Questions on a Minibinder for the UPF0342 Protein ASD40_18825

The target is UPF0342 protein ASD40_18825 from Bacillales, possibly shown here as one domain of a longer chain. The site is mostly helical. Its helices offer F43, Q47, Q51 and M54, then Q62 through A76, then N82 through E96, and a loop, G57 to T61, joins the first two stretches. It mixes greasy spots (F43, M54, M59, M65, L68, F85, I93) with charged ones (D66, E73, D86, R89, E96).

Target sequence: MNVHDKAYELAKAIKESSEYKDMKECRSIINGDASSKSLLEDFRNRQNELQQKMAGGEMPTQEDMDKLQKRYEELALNPRINQLFDAERRLSIMLEDVQRIIAEPLEAMLK

The binder is a 79-residue minibinder with three helices. Helix 1 supplies most of the contacts, and helix 3 supplies most of the rest.

Starting parent sequence: MSDEELIIINGFYFMLRLVMLLAAKVMSKGDKGDKKKLKKLLKFAKRLRKIIDNEPSENAEEIYREMRDEFEELIKEIQ

The predicted pose of the binder on its target:
């Protein structure tokens, strides 16, 4: 059994996971709801503005972060957006765990 | 998990994402004082991750507000 065969099995397992399926469903629901889609797009634009500020060499201010956090909290009161945020969190954590497992053999070698 | 509990745990996770974004920026600048700033940010991130992994308790909203205030002060410190 080689590494590439196992990598394909992993990719299949990710696609079959509840985390992946929930994410796809949440995105589909939001794309079908103009109000929720518009709110989420505005929020994504504000995140991008902050990231562009940082790419230009600036550190975010306390005000920048507070505004973004408060906006996030407001959006989370929308049930469809909250479900998306939950799906994003769960999928991100699962993928972080997978990446850590994959990286462990190399990290062990370099100790 | 109830809708209220999900709102709070997702709020902790978003804060964690912001902390990690700041940590990456501090690391990329490479200034002499940045090791201390990075250490504080990563300690704060560890606290957030532990809460997320253990799922919020009954006083989770109070803890969230306290950490939110602490995060605001941390940002001012690293400016």
């Amino acid at each position: 059994m080689n590494v590439h065969d196992k990598a394909y099995e992993l990719a299949k397992a990710i696609k079959e996971s509840s985390e992946y399926k929930d994410m796809k469903e949440c995105r589909s629901i939001i794309n079908g709801d103009a109000s929720s889609k518009s709110l989420l797009e505005d929020f994504r634009n504000r995140q991008n503005e902050l990231q562009q500020k940082m790419a230009g060499g600036e550190m975010p201010t306390q005000e920048d972060m507070d505004k973004l956090q408060k906006r996030y909290e407001e959006l989370a009161l929308n049930p469809r957006i909250n479900q998306l945020f939950d799906a994003e969190r769960r999928l991100s954590i699962m993928l972080e765990d997978v990446q850590r497992i994959i990286a462990e053999p190399l990290e062990a070698m370099l100790k | 998990m109830s809708d209220e509990e999900l709102i709070i745990i997702n709020g902790f996770y978003f804060m964690l994402r912001l902390v990690m974004l700041l940590a990456a920026k501090v690391m990329s600048k490479g200034d002499k004082g940045d090791k201390k700033k990075l250490k504080k940010l990563l300690k704060f991130a560890k606290r957030l991750r532990k809460i997320i992994d253990n799922e919020p308790s009954e006083n989770a909203e109070e803890i969230y507000r306290e950490m939110r205030d602490e995060f605001e002060e941390l940002i001012k410190e690293i400016q």

All structures and outcomes here are computed by a structure prediction model; no assay has measured any of them.

1. What happens when the parent sequence takes F14M and L18K together? Predicted binding is sharply reduced, and the parent stays as it was. In the parent, F14 on helix 1 lies against the target's F43, L68, Q69 and Y72, and L18, one turn on, covers M65. The model settles on no reliable placement for this mutant, so its new contacts can't be read. A likely reason is that a charged lysine suits greasy M65 poorly, though the two swaps can't be separated.

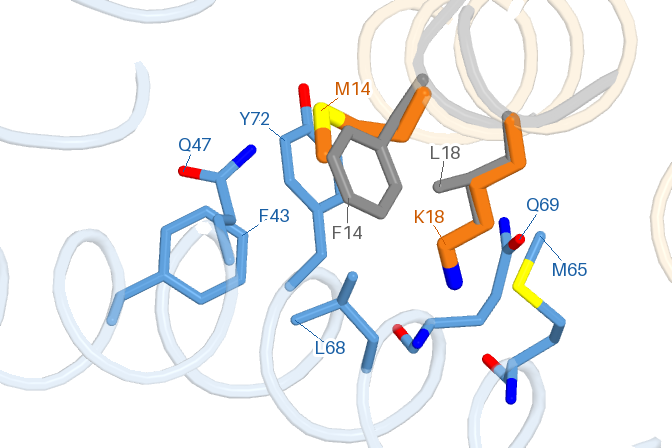
Binder swaps F14M and L18K laid onto the earlier pose, with the old side chains in gray, the new ones in orange and target residues F43, Q47, M65, L68, Q69 and Y72 in blue. The close-ups each come from a single predicted structure, whose polar contacts are dashed; the text counts only contacts that most of the models share.

2. What if Y13F on helix 1 is paired with E72V on helix 3? The calculation strongly disfavors the pair, and the parent is kept. Y13 packs against the target's R89, S92 and I93 and hydrogen-bonds to E96, a bond phenylalanine can't make. E72 sits near D66, a like charge that valine would remove. Neither change clearly accounts for so large a drop, and the model again gives no dependable pose to inspect.

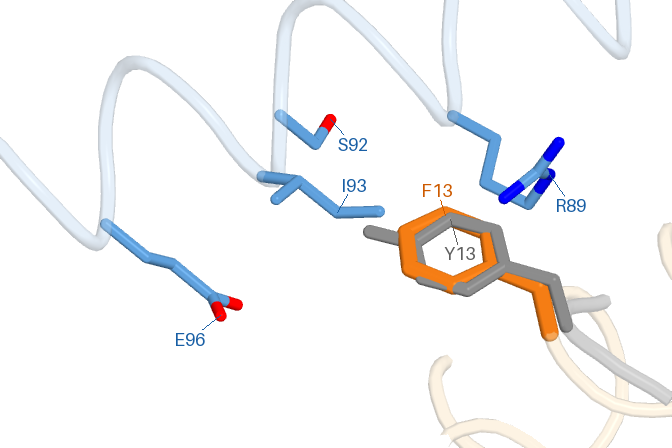
Binder swap Y13F beside target residues R89, S92, I93 and E96.

3. How does the parent respond to L6Q, K25F and K29R, all on helix 1? The mutant ranks far higher and becomes the new parent sequence. L6 made only slight contact with the target's N82, D86 and R89, whereas Q6 hydrogen-bonds to N82 and D86. K25 gives up a hydrogen bond to the backbone of M54, but F25 spreads over M54, G57, E58 and M59. R29 touches M59 only lightly, less than K29 did. Plausibly, a polar side chain suits the N82/D86 patch and an aromatic one suits the methionines, but the gain belongs to the trio.

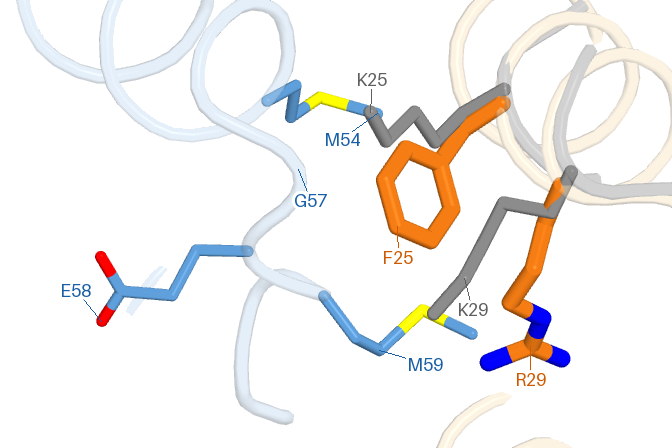
Binder swaps K25F and K29R beside target residues M54, G57, E58 and M59.

4. In this new parent, what do N10M and I75V do? The modelled interface deteriorates badly, and the parent is unchanged. N10 hydrogen-bonds through its backbone to the target's Y72 and through its side chain to N82 and R89. M10 loses all of these and merely packs on F85 and D86. V75, on helix 3, still covers Q62 and M65 as I75 did. The likelier culprit is therefore position 10, since methionine's side chain can't replace those polar bonds.

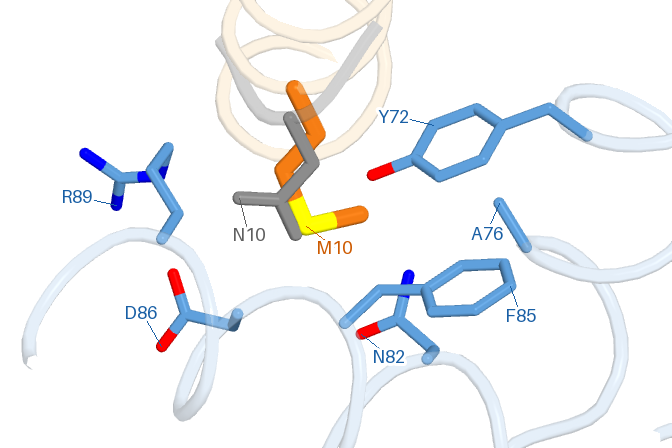
Binder swap N10M beside target residues Y72, A76, N82, F85, D86 and R89.

5. What follows from I7L, F14M and I75V in one mutant? Predicted binding is again much reduced, and the parent carries on. L7 gains a little, packing on the target's A76. M14 keeps F43 and Y72 but loses L68 and Q69, while V75 keeps Q62 and loses M65. Q6 also drops its hydrogen bond to N82. Methionine lacks the broad, flat face of phenylalanine, which may be why it covers less here, though three swaps share the result.

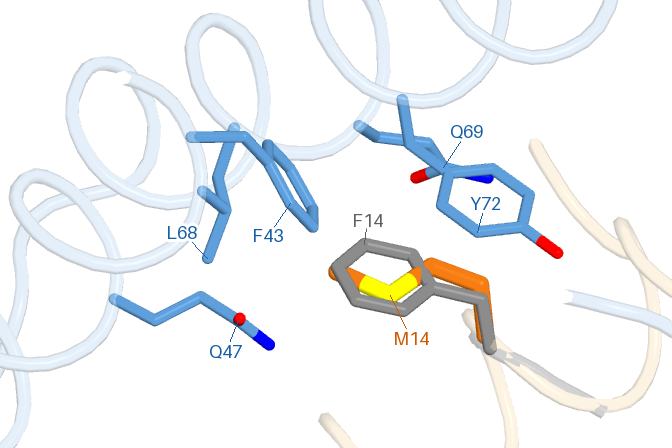
Binder swap F14M beside target residues F43, Q47, L68, Q69 and Y72.

6. Can F14H, R49W and R68Y be accepted together? The mutant ranks lower, so the parent is retained. H14 holds on to the target's F43, L68 and Y72 and adds a hydrogen bond to Q69. R49, on helix 2, had a salt bridge with E96; W49 packs on I93 instead. R68, on helix 3, had salt bridges with D66 and E73; Y68 hydrogen-bonds to D66 and packs on Q69 and K70. The loss of positive charge opposite three acidic residues may explain the decline.

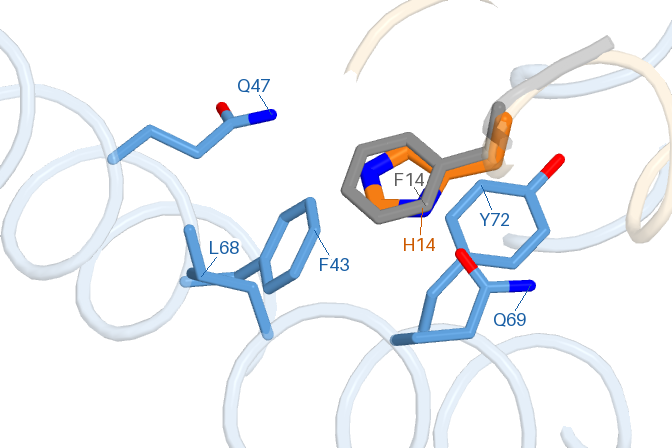
Binder swap F14H beside target residues F43, Q47, L68, Q69 and Y72.

7. What is the effect of L21G with F25I? The calculation strongly disfavors it, and the parent stands. L21 packs on the target's Q51 and M54, while G21 only grazes M54. I25 still reaches M54 and M59 and adds P60, but leaves G57 and E58. R68 also loses its salt bridge with D66 and its packing on Q69. Glycine has no side chain to cover M54, a probable part of the cost, although F25I may add to it.

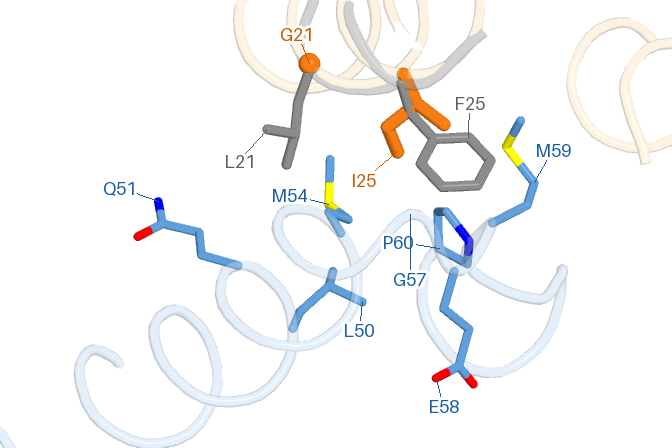
Binder swaps L21G and F25I beside target residues L50, Q51, M54, G57, E58, M59 and P60.

8. How do two greasy-for-greasy swaps, I9M and L18I, fare? Predicted binding is reduced, and the parent remains. M9 makes only light contact with the target's R89, where I9 packed on it. I18 keeps M65 but loses Q69. Elsewhere, L22 leaves M65 and R68 loses its salt bridge with D66, while N10 and Y64 each gain a hydrogen bond. Similar polarity is evidently not enough; side-chain shape may matter too, but the pair can't be untangled.

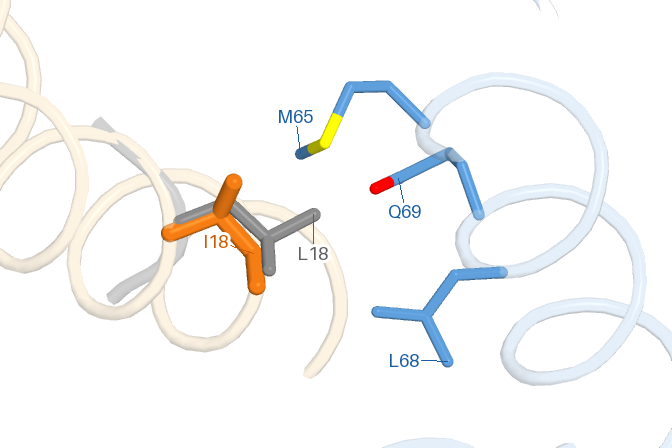
Binder swap L18I beside target residues M65, L68 and Q69.

9. And I9K with Y64F? This mutant is also disfavored by the calculation, leaving the parent in place. K9 still packs on the target's R89 but now brings a second positive charge close to it. On helix 3, F64 keeps Y64's packing on E73 and loses the hydrogen bond. R68's salt bridge with D66 disappears as well. Repulsion between K9 and R89 is a reasonable suspect, with the missing hydrogen bond another.

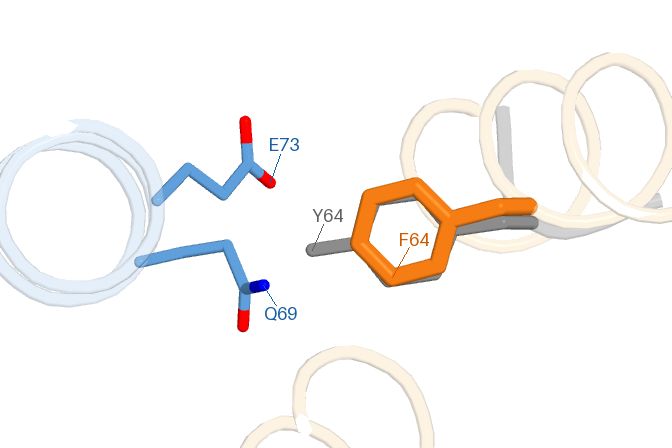
Binder swap Y64F beside target residues Q69 and E73.

10. What do I7A and G11S, both on helix 1, do to the parent? The pair is predicted to improve binding, and it is carried forward as the new parent sequence. A7 touches the target's A76 and N82 as lightly as I7 did. S11 now packs on Y72, which G11 only brushed. N10 also packs on Y72, and Y64 hydrogen-bonds to Q69, while F71 loses its packing on Q69. The added contact from serine's small side chain may help, but nothing here isolates it from I7A.

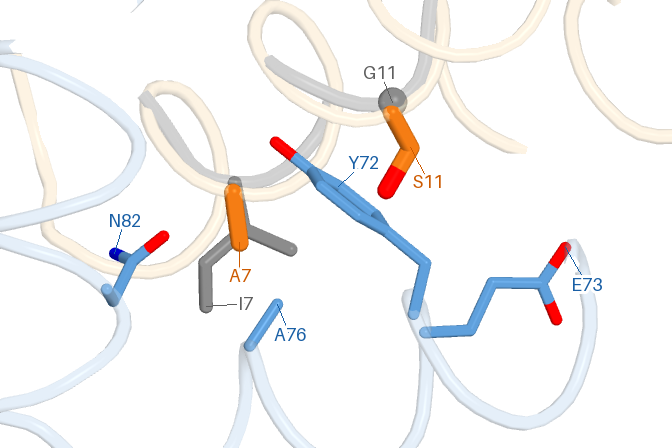
Binder swaps I7A and G11S beside target residues Y72, E73, A76 and N82.

11. With that parent, what do R29F, R68Q and I75V bring? The mutant ranks lower, and the parent is kept. F29 packs on the target's G57, a modest gain. Q68 keeps only a hydrogen bond to E73, giving up the salt bridges with D66 and E73, the hydrogen bond to the backbone of D66 and the packing on Q69. V75 loses M65. Glutamine is neutral, so it can't match arginine's charge pairing, which probably contributes.

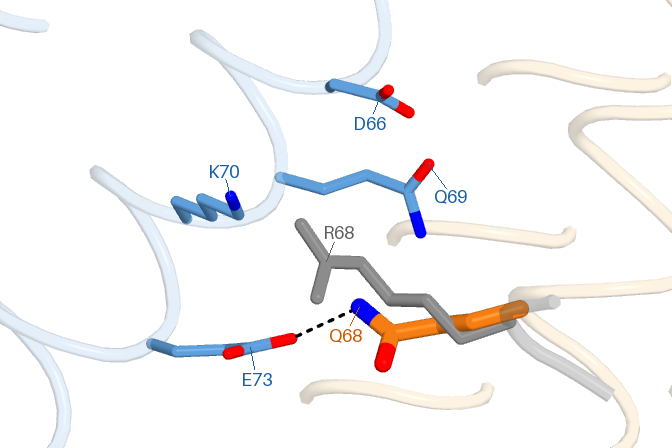
Binder swap R68Q beside target residues D66, Q69, K70 and E73.

12. Does the parent tolerate L21Q and R65K? Predicted binding is essentially unchanged, so the parent is not replaced. Q21 still packs on the target's M54 and adds a hydrogen bond to Q51. On helix 3, R65 had a salt bridge with E73, and K65 makes no steady contact. One contact gained and one lost may roughly cancel.

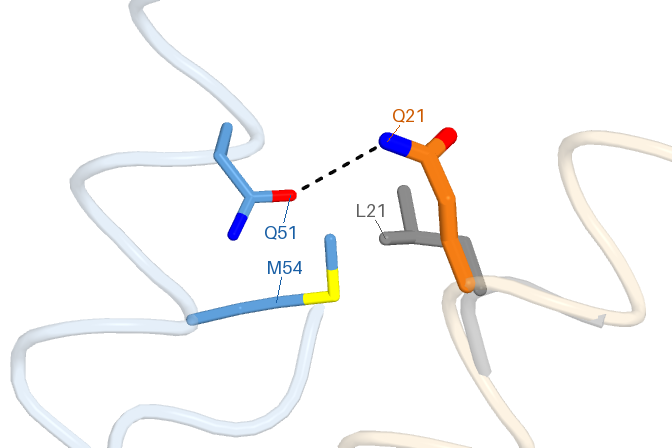
Binder swap L21Q beside target residues Q51 and M54.

13. What if L21Q comes with Y13F instead? The outcome is level with the parent, which stays. F13 keeps the packing on the target's R89, S92 and I93 and loses only the hydrogen bond to E96. This time Q21 barely meets M54. M15 gains a backbone hydrogen bond to Q69, and F71 packs on M65. The retained aromatic packing may soften the loss at position 13, so Y13F alone looks unlikely to explain the steep fall it shared with E72V.

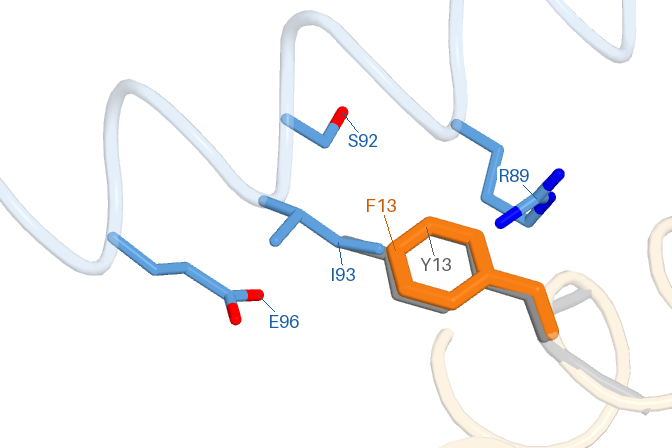
Binder swap Y13F beside target residues R89, S92, I93 and E96.

14. How do two tyrosines, R68Y and Q79Y, perform? The modelled interface deteriorates, and the parent is unchanged. Y68 packs on the target's Q69 and K70 but has none of R68's bonds to D66 and E73. Y79, near the binder's end, swaps a hydrogen bond to the backbone of P60 for packing on M59, P60 and T61. The extra packing evidently doesn't compensate, and lost charge pairing at position 68 is a plausible reason.

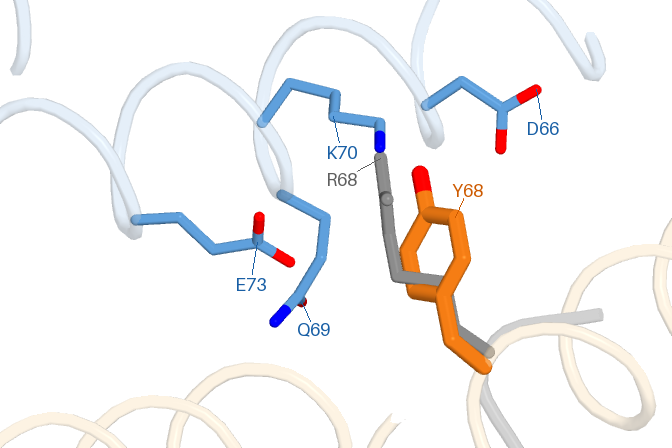
Binder swap R68Y beside target residues D66, Q69, K70 and E73.

15. What becomes of the parent with Y13F, F25Y and Q79H? It ranks lower with them, so none is adopted. Y25 looks good on paper: it keeps all of F25's packing and adds hydrogen bonds to the backbone of the target's G57 and M59. F13 loses the bond to E96, and H79 loses the one to the backbone of P60. The binder's R17 also comes near the target's R44, a like charge. The contacts don't show which change matters most.

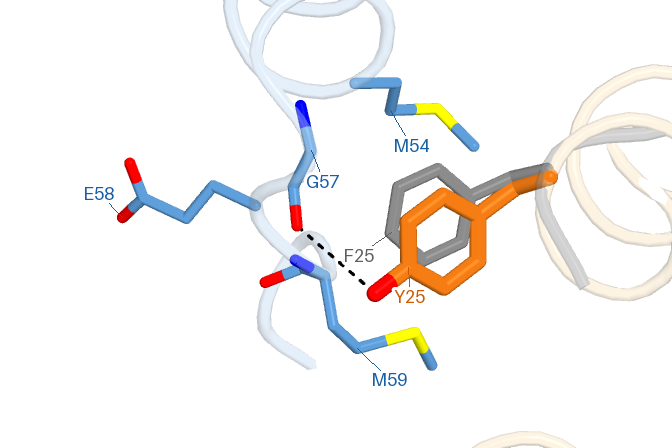
Binder swap F25Y beside target residues M54, G57, E58 and M59.

16. What about A7I, V26A and F71W? Predicted binding falls steeply, and the parent holds. The binder shifts on the target, and none of the three new side chains makes steady contact. The old ones had only light contacts themselves: A7 with A76 and N82, V26 with M59, F71 with M65. Farther off, N10 loses F85 and I75 loses M65. Tryptophan's extra bulk could have forced the shift, but that is a guess among three swaps.

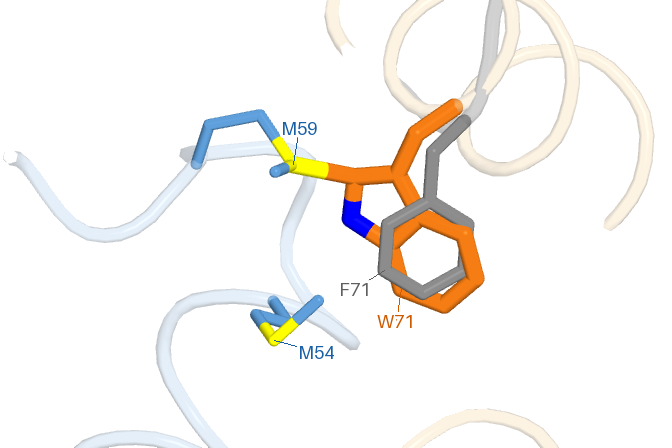
Binder swap F71W beside target residues M54 and M59, with the old binder laid onto the new pose.

17. And L22H with R49V? The calculation strongly disfavors this mutant, and the parent is retained. The pose moves here too. H22 packs on the target's M59 and P60 and hydrogen-bonds to the backbone of P60, but it loses M65, which L22 covered. V49 makes no steady contact, so the salt bridge between R49 and E96 is gone. Valine can't pair with a charge, one likely cost; the share due to L22H is unclear.

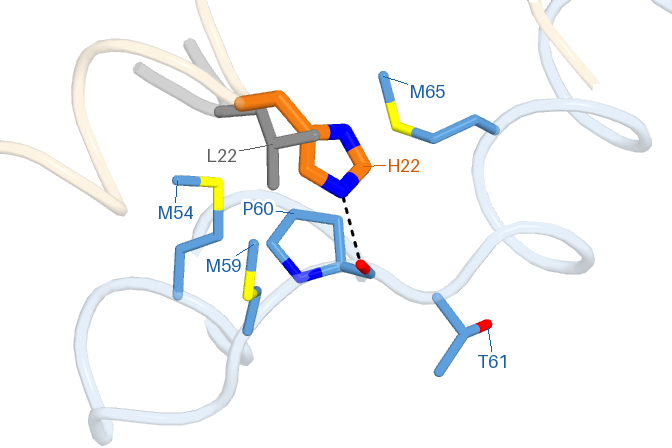
Binder swap L22H beside target residues M54, M59, P60, T61 and M65.

18. Do the conservative swaps R29K and R65K matter? Predicted binding is about the same, and the parent stays. K29 lightly touches the target's G57 where R29 lightly touched M59. K65 again fails to keep the salt bridge with E73, while F71 gains packing on M65. Position 29 has little contact to lose, which fits the flat result.

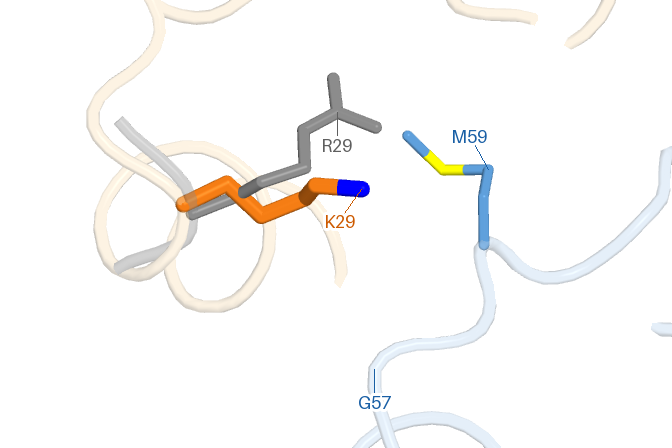
Binder swap R29K beside target residues G57 and M59.

19. Finally, what do N10T and Y13D do? The mutant is predicted to impair binding, so the parent is kept. T10 retains the backbone hydrogen bond to the target's Y72 and the packing on Y72, F85 and D86, but loses the side-chain bonds to N82 and R89. D13 packs on R89 alone, leaving S92, I93 and E96. Aspartate is small and charged, so it is a poor cover for I93, and this probably adds to the loss at position 10.

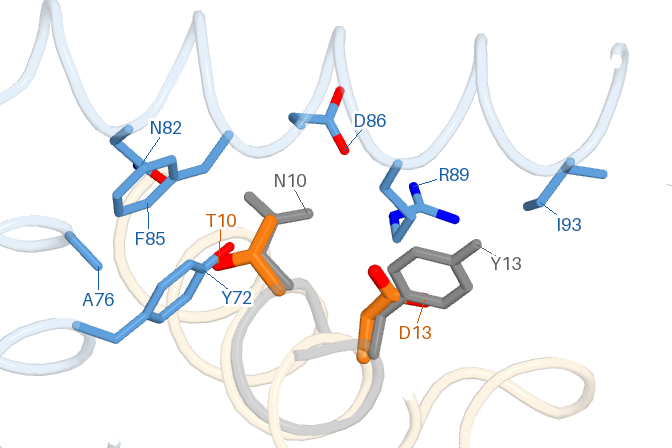
Binder swaps N10T and Y13D beside target residues Y72, A76, N82, F85, D86, R89 and I93.

The overall best is therefore the mutant from question 10: the starting design plus L6Q, I7A, G11S, K25F and K29R. It ranks far above the start, and the model is confident of its interface, though whether it really binds is unknown.

Final sequence: MSDEEQAIINSFYFMLRLVMLLAAFVMSRGDKGDKKKLKKLLKFAKRLRKIIDNEPSENAEEIYREMRDEFEELIKEIQ

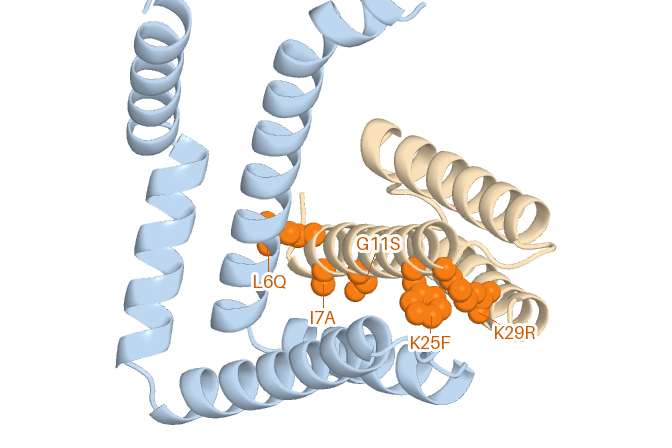
The whole final complex, with the target in pale blue, the binder in pale orange and the side chains that differ from the start as orange spheres.

What does this target want from a binder? The predictions favor a helix 1 that alternates polar and greasy contacts. Near the target's N82, D86 and R89, they favor side chains that hydrogen-bond: N10, whose two replacements both came with losses, and Q6, which arrived with a large gain. At position 14 they favor phenylalanine against F43, L68, Q69 and Y72, since methionine and histidine both appeared only in lower-ranked mutants. Position 13 wants an aromatic ring; its hydroxyl seems less critical.

Toward the loop, the predictions favor F25 over M54 and M59, and leucines at 18 and 22 near M65. Position 21 accepts leucine or glutamine, but glycine came with a severe loss. On helix 3, arginine at 68 is favored opposite D66 and E73, as is R49 on helix 2 opposite E96. Positions 29 and 65 tolerate lysine.

The things to avoid are a positive charge beside R89, lysine facing M65, and neutral replacements for R68 or R49. Most of these lessons come from swaps made together, so they are leanings rather than proofs.